# Substitutions in a nanobody against a DUF1653 protein

The target was a DUF1653 domain-containing protein from Succinivibrio.

Target sequence: MNRELPKEWEVWKHFKGVDYTIICIGHHSETGEKMVVYAKTKYIQLGDDDIDISWEGEPCIKPLKMFMSEVDHVKYPDVKQKYRFEKFEMVEE

Starting nanobody, numbered sequentially along the chain: QVQLVESGGGLVQPGRSLRLSCAASGYGSGFGYMAWYRQAPGKQRELVASITALGKIDYADSVKGRFTISRDNGKNTVYLQMNSLKPEDTAVYYCNVGAKSYWGQGTQVTVSS

The two are predicted to dock like this:
Amino acid sequence: MNRELPKEWEVWKHFKGVDYTIICIGHHSETGEKMVVYAKTKYIQLGDDDIDISWEGEPCIKPLKMFMSEVDHVKYPDVKQKYRFEKFEMVEE
Amino acid sequence: QVQLVESGGGLVQPGRSLRLSCAASGYGSGFGYMAWYRQAPGKQRELVASITALGKIDYADSVKGRFTISRDNGKNTVYLQMNSLKPEDTAVYYCNVGAKSYWGQGTQVTVSS
């Protein structure tokens, strides 16, 4: 199954429940391996039903292949999420 | 820690254009909400345009159709394209990021014939 690659400023939910914002996709300078840079999402209330996001803290870096991979359900049998990271779609913003 | 660098202001004739830019920098931060405010002499600071990470854009009624806000996520930079400038657009323009958390020092825009 082909999933779209992460894009800057998308929010992706890790299977352990933490939301992450995509900062960029780059490559390992020596191997060429694609790498995803991301950080914990901070939600910001702008007004009545208006929500936006920011991020703060030291970014995480993971190979794209690993970022896009499936949860090991032998190790985590109670996790319902299929992929280690799944794109979070904001309904109202 | 967070620094905002504004540029692009100046003196122009009515009907001309200017493009403002504001680059936000700071270790370990990214800002979804970015906005431009302005303050004319003797008046309160007012919102001109805002843009969110989720793509929501708002404009003050007085600038709709003439001004365009945009952002470059890779550079953490917000822009204001100001077309068809009028004398009443004369003001100090301020960059705001992080939902009123951080402000630039301002850049003067003067529209005069």
């Amino acid at each position: 199954m082909n999933r779209e690659l992460p894009k800057e400023w998308e929010v992706w939910k890790h299977f352990k429940g933490v939301d992450y914002t995509i900062i960029c996709i780059g490559h390992h300078s020596e191997t060429g391996e694609k790498m995803v840079v991301y950080a914990k999402t901070k939600y910001i209330q702008l007004g009545d039903d208006d929500i936006d996001i920011s991020w703060e803290g030291e970014p995480c870096i993971k190979p794209l292949k690993m970022f896009m991979s499936e949860v090991d359900h032998v190790k985590y049998p109670d996790v319902k999420q299929k992929y280690r990271f799944e794109k979070f779609e904001m309904v109202e913003e | 820690q967070v620094q905002l660098v504004e540029s692009g202001g100046g003196l122009v004739q009515p009907g001309r254009s200017l493009r403002l830019s504001c680059a936000a920098s700071g270790y370990g931060s990214g800002f979804g909400y970015m906005a431009w405010y302005r303050q004319a002499p003797g008046k309160q600071r007012e919102l001109v345009a805002s843009i969110t990470a989720l793509g929501k854009i708002d404009y003050a009624d007085s600038v709709k159709g003439r001004f365009t806000i945009s952002r470059d996520n890779g550079k953490n930079t917000v822009y204001l394209q100001m077309n068809s400038l009028k004398p009443e657009d004369t003001a100090v323009y301020y960059c705001n990021v992080g939902a009123k958390s951080y402000w630039g020092q301002g850049t003067q825009v003067t529209v005069s014939s």

All structures and outcomes were computed from predictions of the binding interface, and none was measured.

## CDR1 and CDR2 along the target strand

Round 1 introduced F31->G and G32->R into the binder's CDR1. F31 had only grazed target W9, I53 and S54, while G32 had formed a backbone-to-backbone hydrogen bond with target I53. Predicted affinity decreased relative to the parent, here the starting design, which was kept. The variant could not be placed confidently on the target. Arginine may have crowded the backbone pairing, although neither substitution was tested alone.

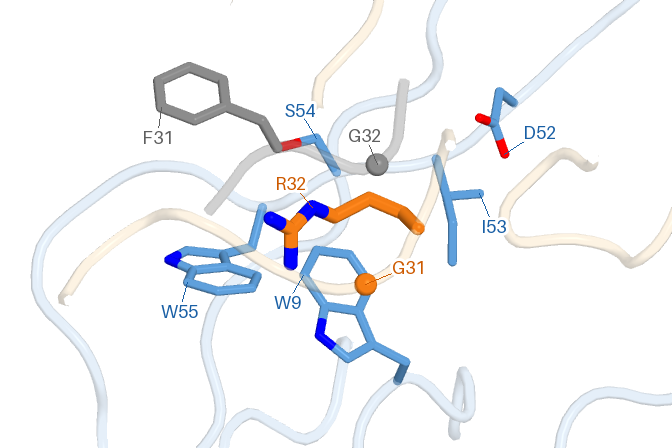
Binder G32->R and F31->G near target W9, D52, I53, S54 and W55, with old side chains gray, new ones orange and target residues blue. In every panel, a dashed line is a polar contact in that particular model; the text counts only contacts that most of the models share.

Round 2 paired F31->M, at that lightly engaged position, with L54->Y in CDR2, where leucine had rested against target M90. Binding was expected to fall, and the pair was dropped. No reliable arrangement emerged to show which substitution was responsible.

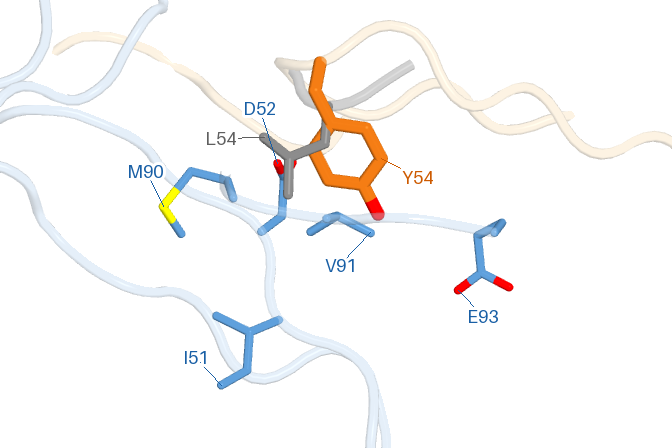
Binder L54->Y near target I51, D52, M90, V91 and E93.

Round 3 made G30->S alone, at a binder glycine whose backbone had hydrogen-bonded to that of target W55. The prediction placed it below the parent, and its binding mode was uncertain. That so small a side chain was disfavored suggested that the position needed glycine's compactness or backbone freedom.

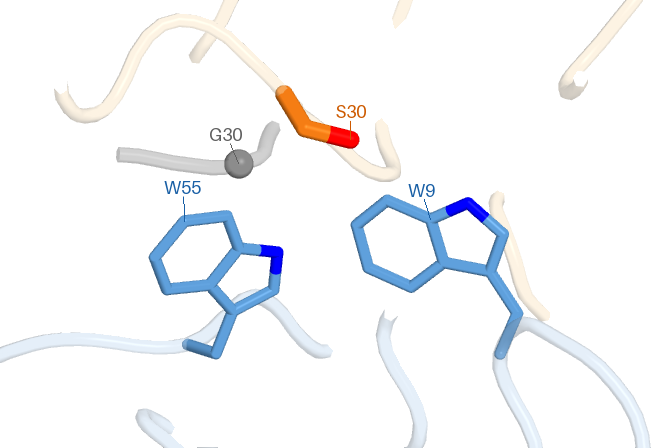
Binder G30->S near target W9 and W55.

Round 4 combined F31->H and L54->V, replacing the binder ring that had brushed target W9, I53 and S54 and the leucine beside target M90. In silico, the pair appeared neutral, and the parent stayed. Binder H31 lay against target S54 and binder S29 gained contact with target E56, while V54 had no steady partner. The gains in CDR1 may have offset the loss in CDR2.

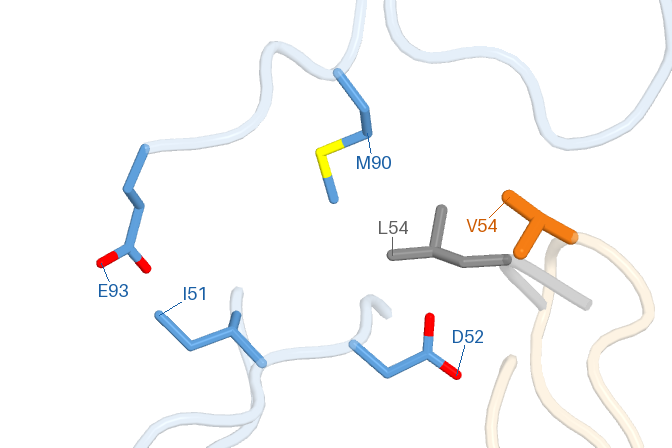
Binder L54->V near target I51, D52, M90 and E93.

Round 5 introduced G30->M and L54->F, where the binder had paired with the backbone of target W55 and touched target M90. Computed affinity decreased relative to the parent, and no dependable complex was obtained. Loss of G30 could have explained this, so the effect of phenylalanine remained unknown.

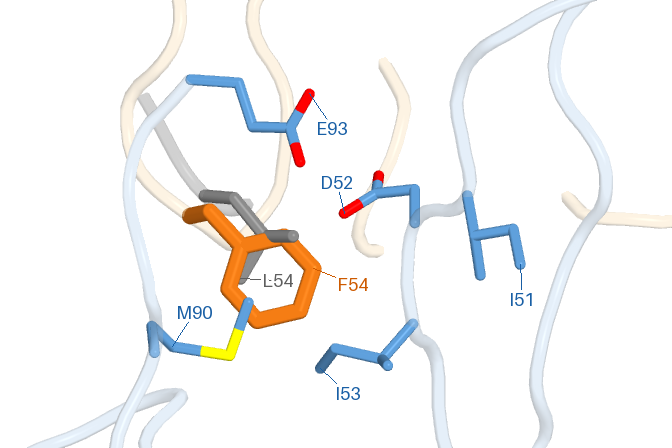
Binder L54->F near target I51, D52, I53, M90 and E93.

Round 6 combined G30->E, opposite target W55, with Y33->W and A53->M. Binder Y33 had contacted target L46, binder A53 had sat against target W9 and I53, and each had made a backbone hydrogen bond to target D52. The model expected binding to weaken and found no convincing placement. Added bulk may have held the chains apart, but the individual effects were unresolved.

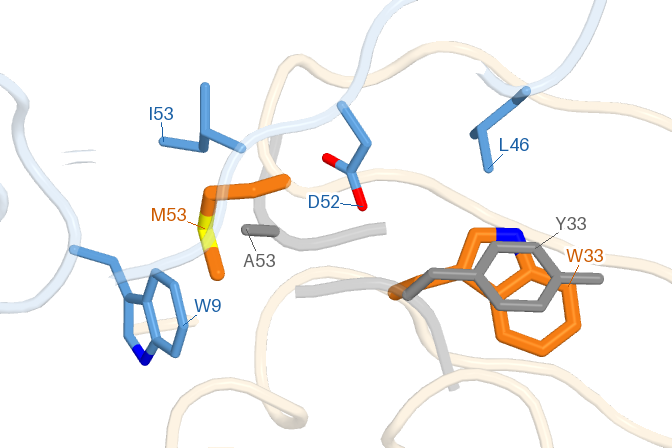
Binder A53->M and Y33->W near target W9, L46, D52 and I53.

Round 7 tested G30->F alone, again at the binder's backbone link to target W55. The variant was predicted to rank below the parent and had no well-defined bound position. A large hydrophobic residue had now fared like a small polar one, pointing to removal of glycine as the likely cause.

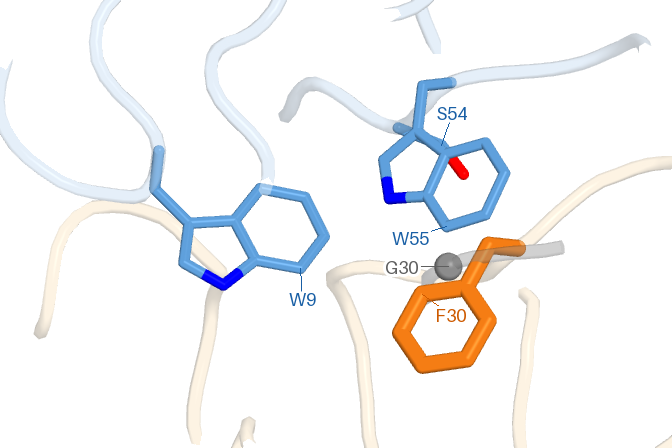
Binder G30->F near target W9, S54 and W55.

Round 8 made G30->T, Y33->Q and A53->I, at binder positions that together had engaged target W9, L46, D52, I53 and W55. By computation this looked like a step down, and the starting design remained the parent. Its new contacts could not be assigned with confidence. Because G30 was again replaced, the result said little about binder positions 33 and 53.

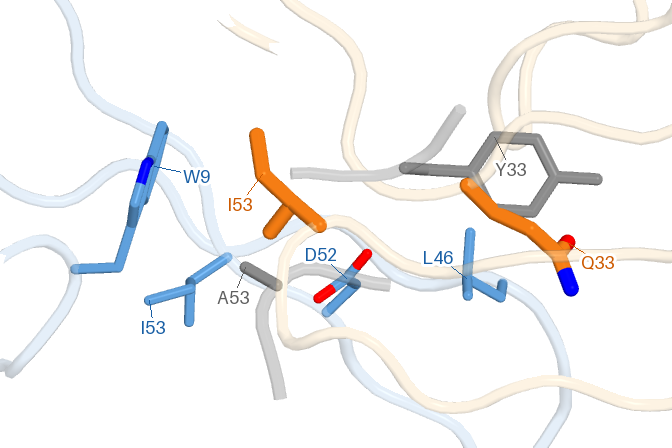
Binder A53->I and Y33->Q near target W9, L46, D52 and I53.

## CDR1 positions 28 to 32

Round 9 introduced G28->I, at a binder glycine hydrogen-bonded through its backbone to that of target G57. Predicted affinity roughly matched that of the parent, which was retained. Isoleucine preserved the bond and added packing against target W55 and P59. There seemed to be room for a side chain here, although the extra contacts brought no evident benefit.

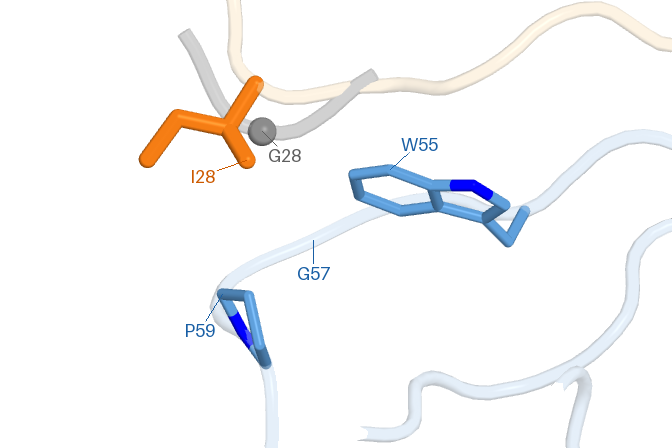
Binder G28->I near target W55, G57 and P59.

Round 10 made F31->Y, adding a hydroxyl to the binder ring that had skimmed target W9, I53 and S54. Binding was expected to hold, and the parent was unchanged. Tyrosine made the same marginal contacts, suggesting that its hydroxyl found no useful partner.

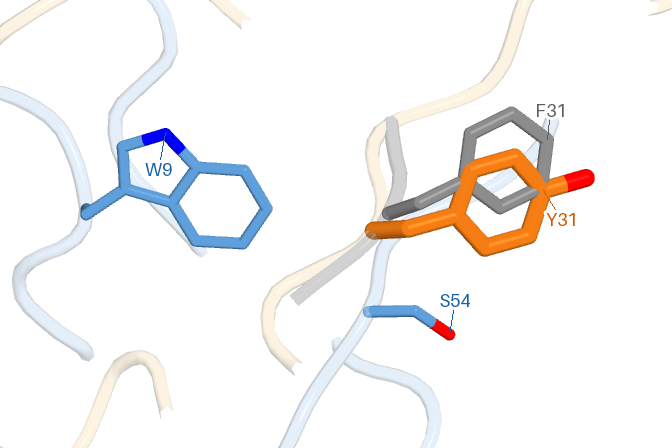
Binder F31->Y near target W9 and S54.

Round 11 combined G30->T and G32->P, replacing the binder glycines paired with the backbones of target W55 and I53. The calculation put the variant behind the parent and yielded no trustworthy complex. Proline lacks an amide hydrogen and restricts the backbone, so it plausibly disturbed strand pairing, but losing G30 might have been enough.

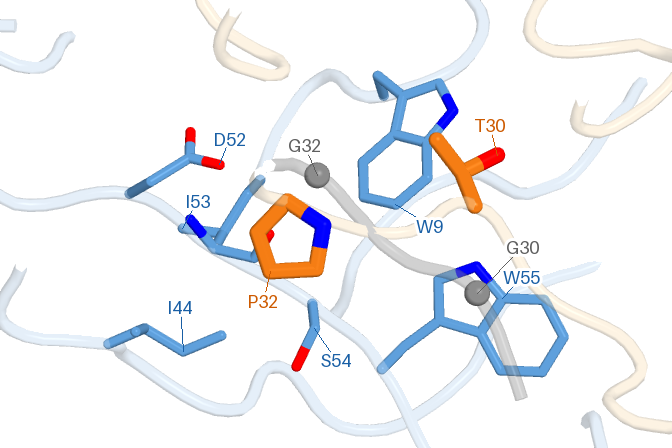
Binder G32->P and G30->T, overlaid on the parent's pose, near target W9, I44, D52, I53, S54 and W55.

Round 12 introduced G28->N, S29->P and F31->M. In the binder, G28 had bonded to target G57, S29 had lightly touched target W55 and E56, and F31 had grazed target W9, I53 and S54. In silico, the set appeared detrimental and was discarded. The binding geometry was uncertain. Proline may have distorted the loop, though methionine at position 31 had also been present in the unfavorable round 2.

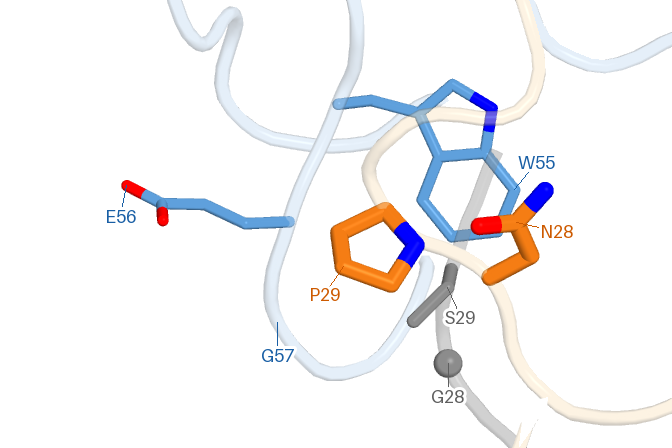
Binder S29->P and G28->N near target W55, E56 and G57.

## CDR2 position 52 and the periphery

Round 13 made T52->R in CDR2, where threonine had leaned on target D52. Predicted affinity increased, and the variant became the parent. Arginine contacted target L46 and D52 and formed a salt bridge with target D50, which lost its bridge to binder K56. Binder Y33 exchanged its backbone hydrogen bond to target D52 for packing, binder L54 reached target W9, and framework N73 gained a hydrogen bond to target E8. A long, positive side chain probably suited the neighboring target aspartates, and the surrounding adjustments may have contributed.

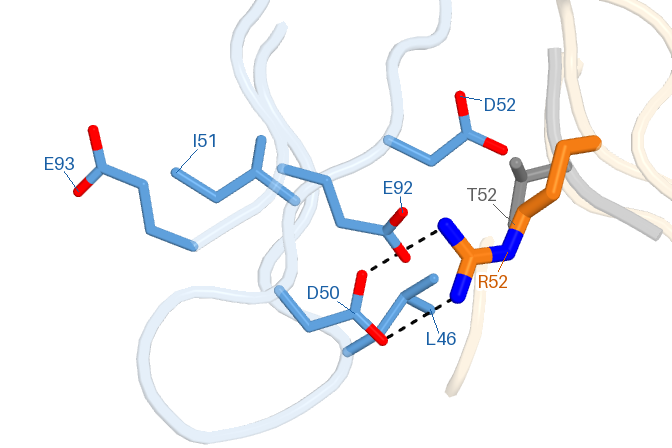
Binder T52->R near target L46, D50, I51, D52, E92 and E93.

Round 14 introduced Y27->E in CDR1 and Y102->E in CDR3. Neither tyrosine had made a persistent contact with the target. The model expected binding to rise, and both substitutions were carried forward. The glutamates also lacked steady partners, and binder R52 lost its packing against target L46, so the contacts did not explain the gain.

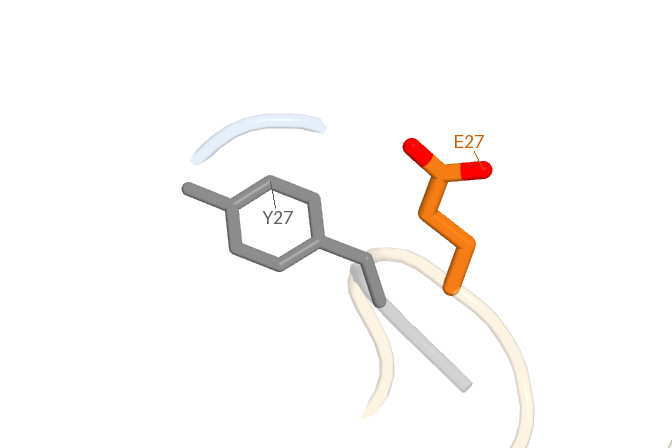
Binder Y27->E, with no target residue close enough to be drawn.

## Contacts across the CDR loops

Round 15 combined G28->D and F31->D, at the binder's backbone link to target G57 and its loose contact with target W9, I53 and S54. The prediction placed the variant far below the parent, with no credible bound arrangement. Repulsion from acidic target residues such as E56 and E58 was one possible cause, and loss of the ring at binder position 31 was another.

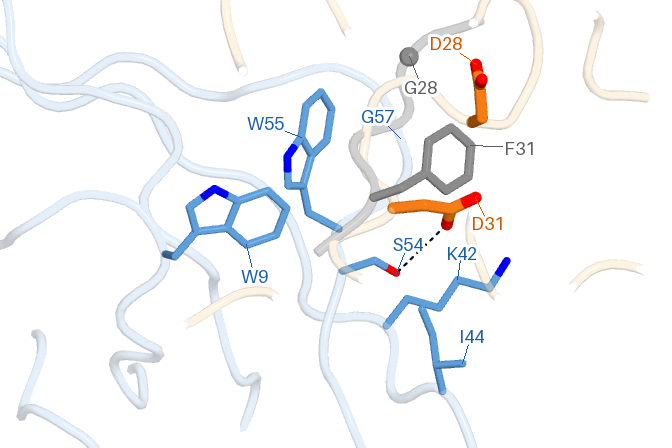
Binder F31->D and G28->D near target W9, K42, I44, S54, W55 and G57.

Round 16 made G28->N, F31->Y and R52->K. In the parent, G28 had bonded to target G57, F31 had brushed target W9, I53 and S54, and R52 had formed salt bridges with target D50 and D52 while resting against the latter. Computationally, the set looked like an improvement, and it became the parent.

Binder N28 kept the backbone bond and also packed against target G57, while Y31 remained marginal. Binder K52 retained the bridge to target D50 and the packing, but not the bridge, with target D52. Elsewhere in the binder, S29 met target E56, Y33 regained its backbone hydrogen bond to target D52, and K100 approached the like-charged target K42. A closer fit along CDR1 may have outweighed that repulsion, but no single substitution could be credited.

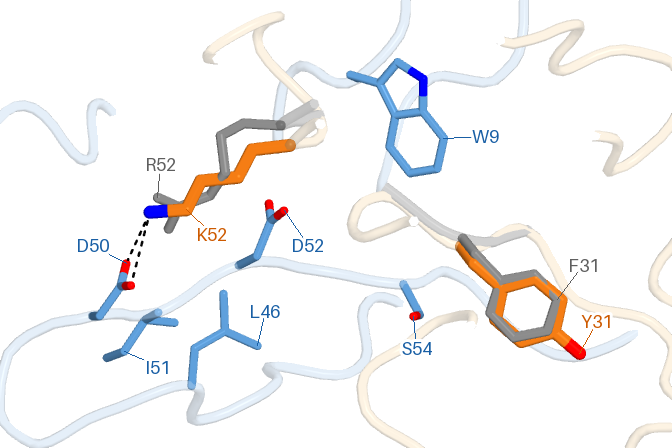
Binder R52->K and F31->Y near target W9, L46, D50, I51, D52 and S54.

Round 17 introduced N28->R and G98->A. Binder N28 had bonded to and packed against target G57, and G98 in CDR3 had scarcely reached target I44 and S54. Modelled affinity decreased sharply relative to the parent. R28 kept both interactions and added contact with target E58, and A98 settled against target I44. However, binder S29 lost its contact with target E56, binder Y33 lost its hydrogen bond to target D52, and binder K100 no longer lay near target K42. Either larger side chain may have shifted the binder, although the contacts did not clearly account for so large a drop.

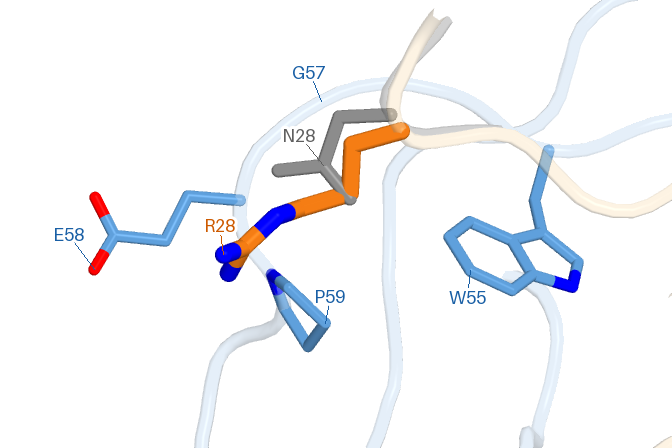
Binder N28->R near target W55, G57, E58 and P59.

## CDR2 beside target D50 and D52

Round 18 made K52->T, restoring the binder's original residue where lysine had bridged to target D50 and touched target D52. Binding was predicted to fall, and lysine was kept. Threonine still contacted target D52 but made no salt bridge, which supported a role for the positive charge.

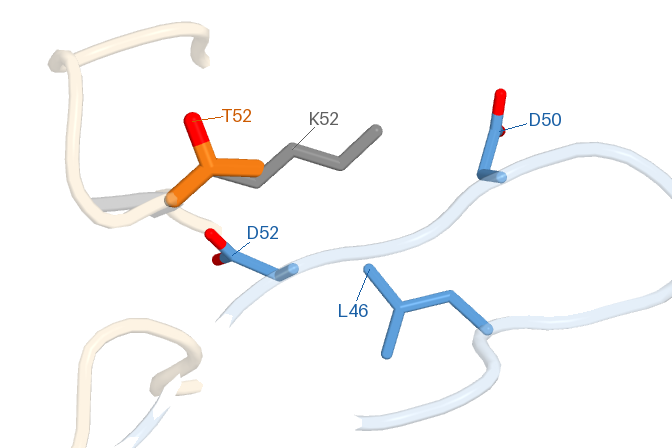
Binder K52->T near target L46, D50 and D52.

Round 19 tested K52->L at the same binder contact with target D50 and D52. The computed ranking put it below the parent. Leucine kept the packing against target D52 but lost the salt bridge, and packing also lapsed between binder N28 and target G57 and between binder Y33 and target D52. Hydrophobic bulk apparently could not replace the charge.

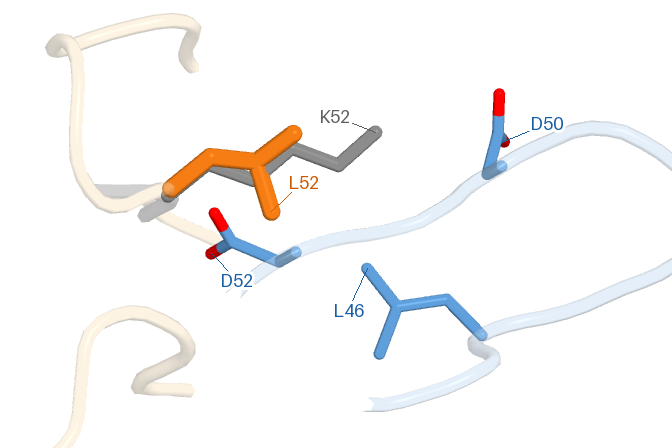
Binder K52->L near target L46, D50 and D52.

## The interface as a whole

The best design was that of round 16, which was predicted to bind far better than the starting nanobody. It carried Y27->E, G28->N, F31->Y, T52->K and Y102->E, and its interface was modelled with confidence.

Final sequence: QVQLVESGGGLVQPGRSLRLSCAASGENSGYGYMAWYRQAPGKQRELVASIKALGKIDYADSVKGRFTISRDNGKNTVYLQMNSLKPEDTAVYYCNVGAKSEWGQGTQVTVSS

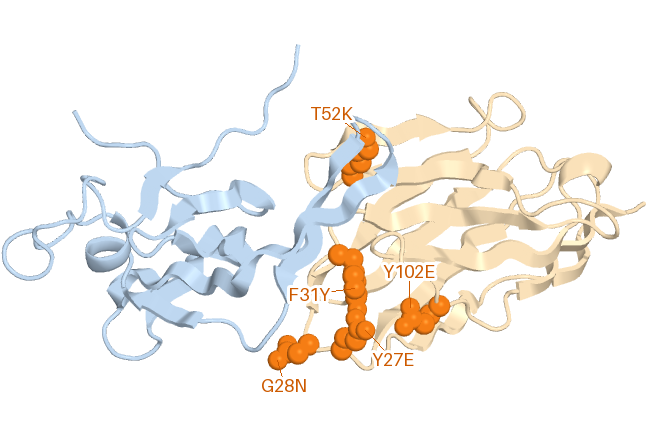
The final complex, with the target pale blue, the binder pale orange and side chains that differ from the start as orange spheres.

The predictions favored a binder that paired its CDR1 backbone with the target, through positions 28, 30 and 32 opposite target G57, W55 and I53. Glycine was preferred at binder position 30, where every variant with a replacement fared worse. It was also the safer choice at 32, although that position was never changed alone. Binder position 28 accommodated isoleucine or asparagine, and 31 accommodated phenylalanine, tyrosine or histidine.

The clearest side-chain gain came from a positive residue, lysine or arginine, at binder position 52, within reach of target D50. Around it, binder Y33 covered target L46 and D52, binder A53 fitted against target W9 and I53, and binder L54 and N73 also met target W9, with N73 hydrogen-bonding to target E8. The needs of these supporting positions were not tested individually. Glutamates at binder positions 27 and 102 were favored as a pair, despite making no steady contact.

The predictions argued against replacing binder G30 or removing the charge at binder position 52. With less certainty about the individual causes, they also disfavored combinations that put proline in CDR1, aspartates at 28 and 31, or arginine at 28 with alanine at 98. Additional contacts alone did not ensure better predicted binding.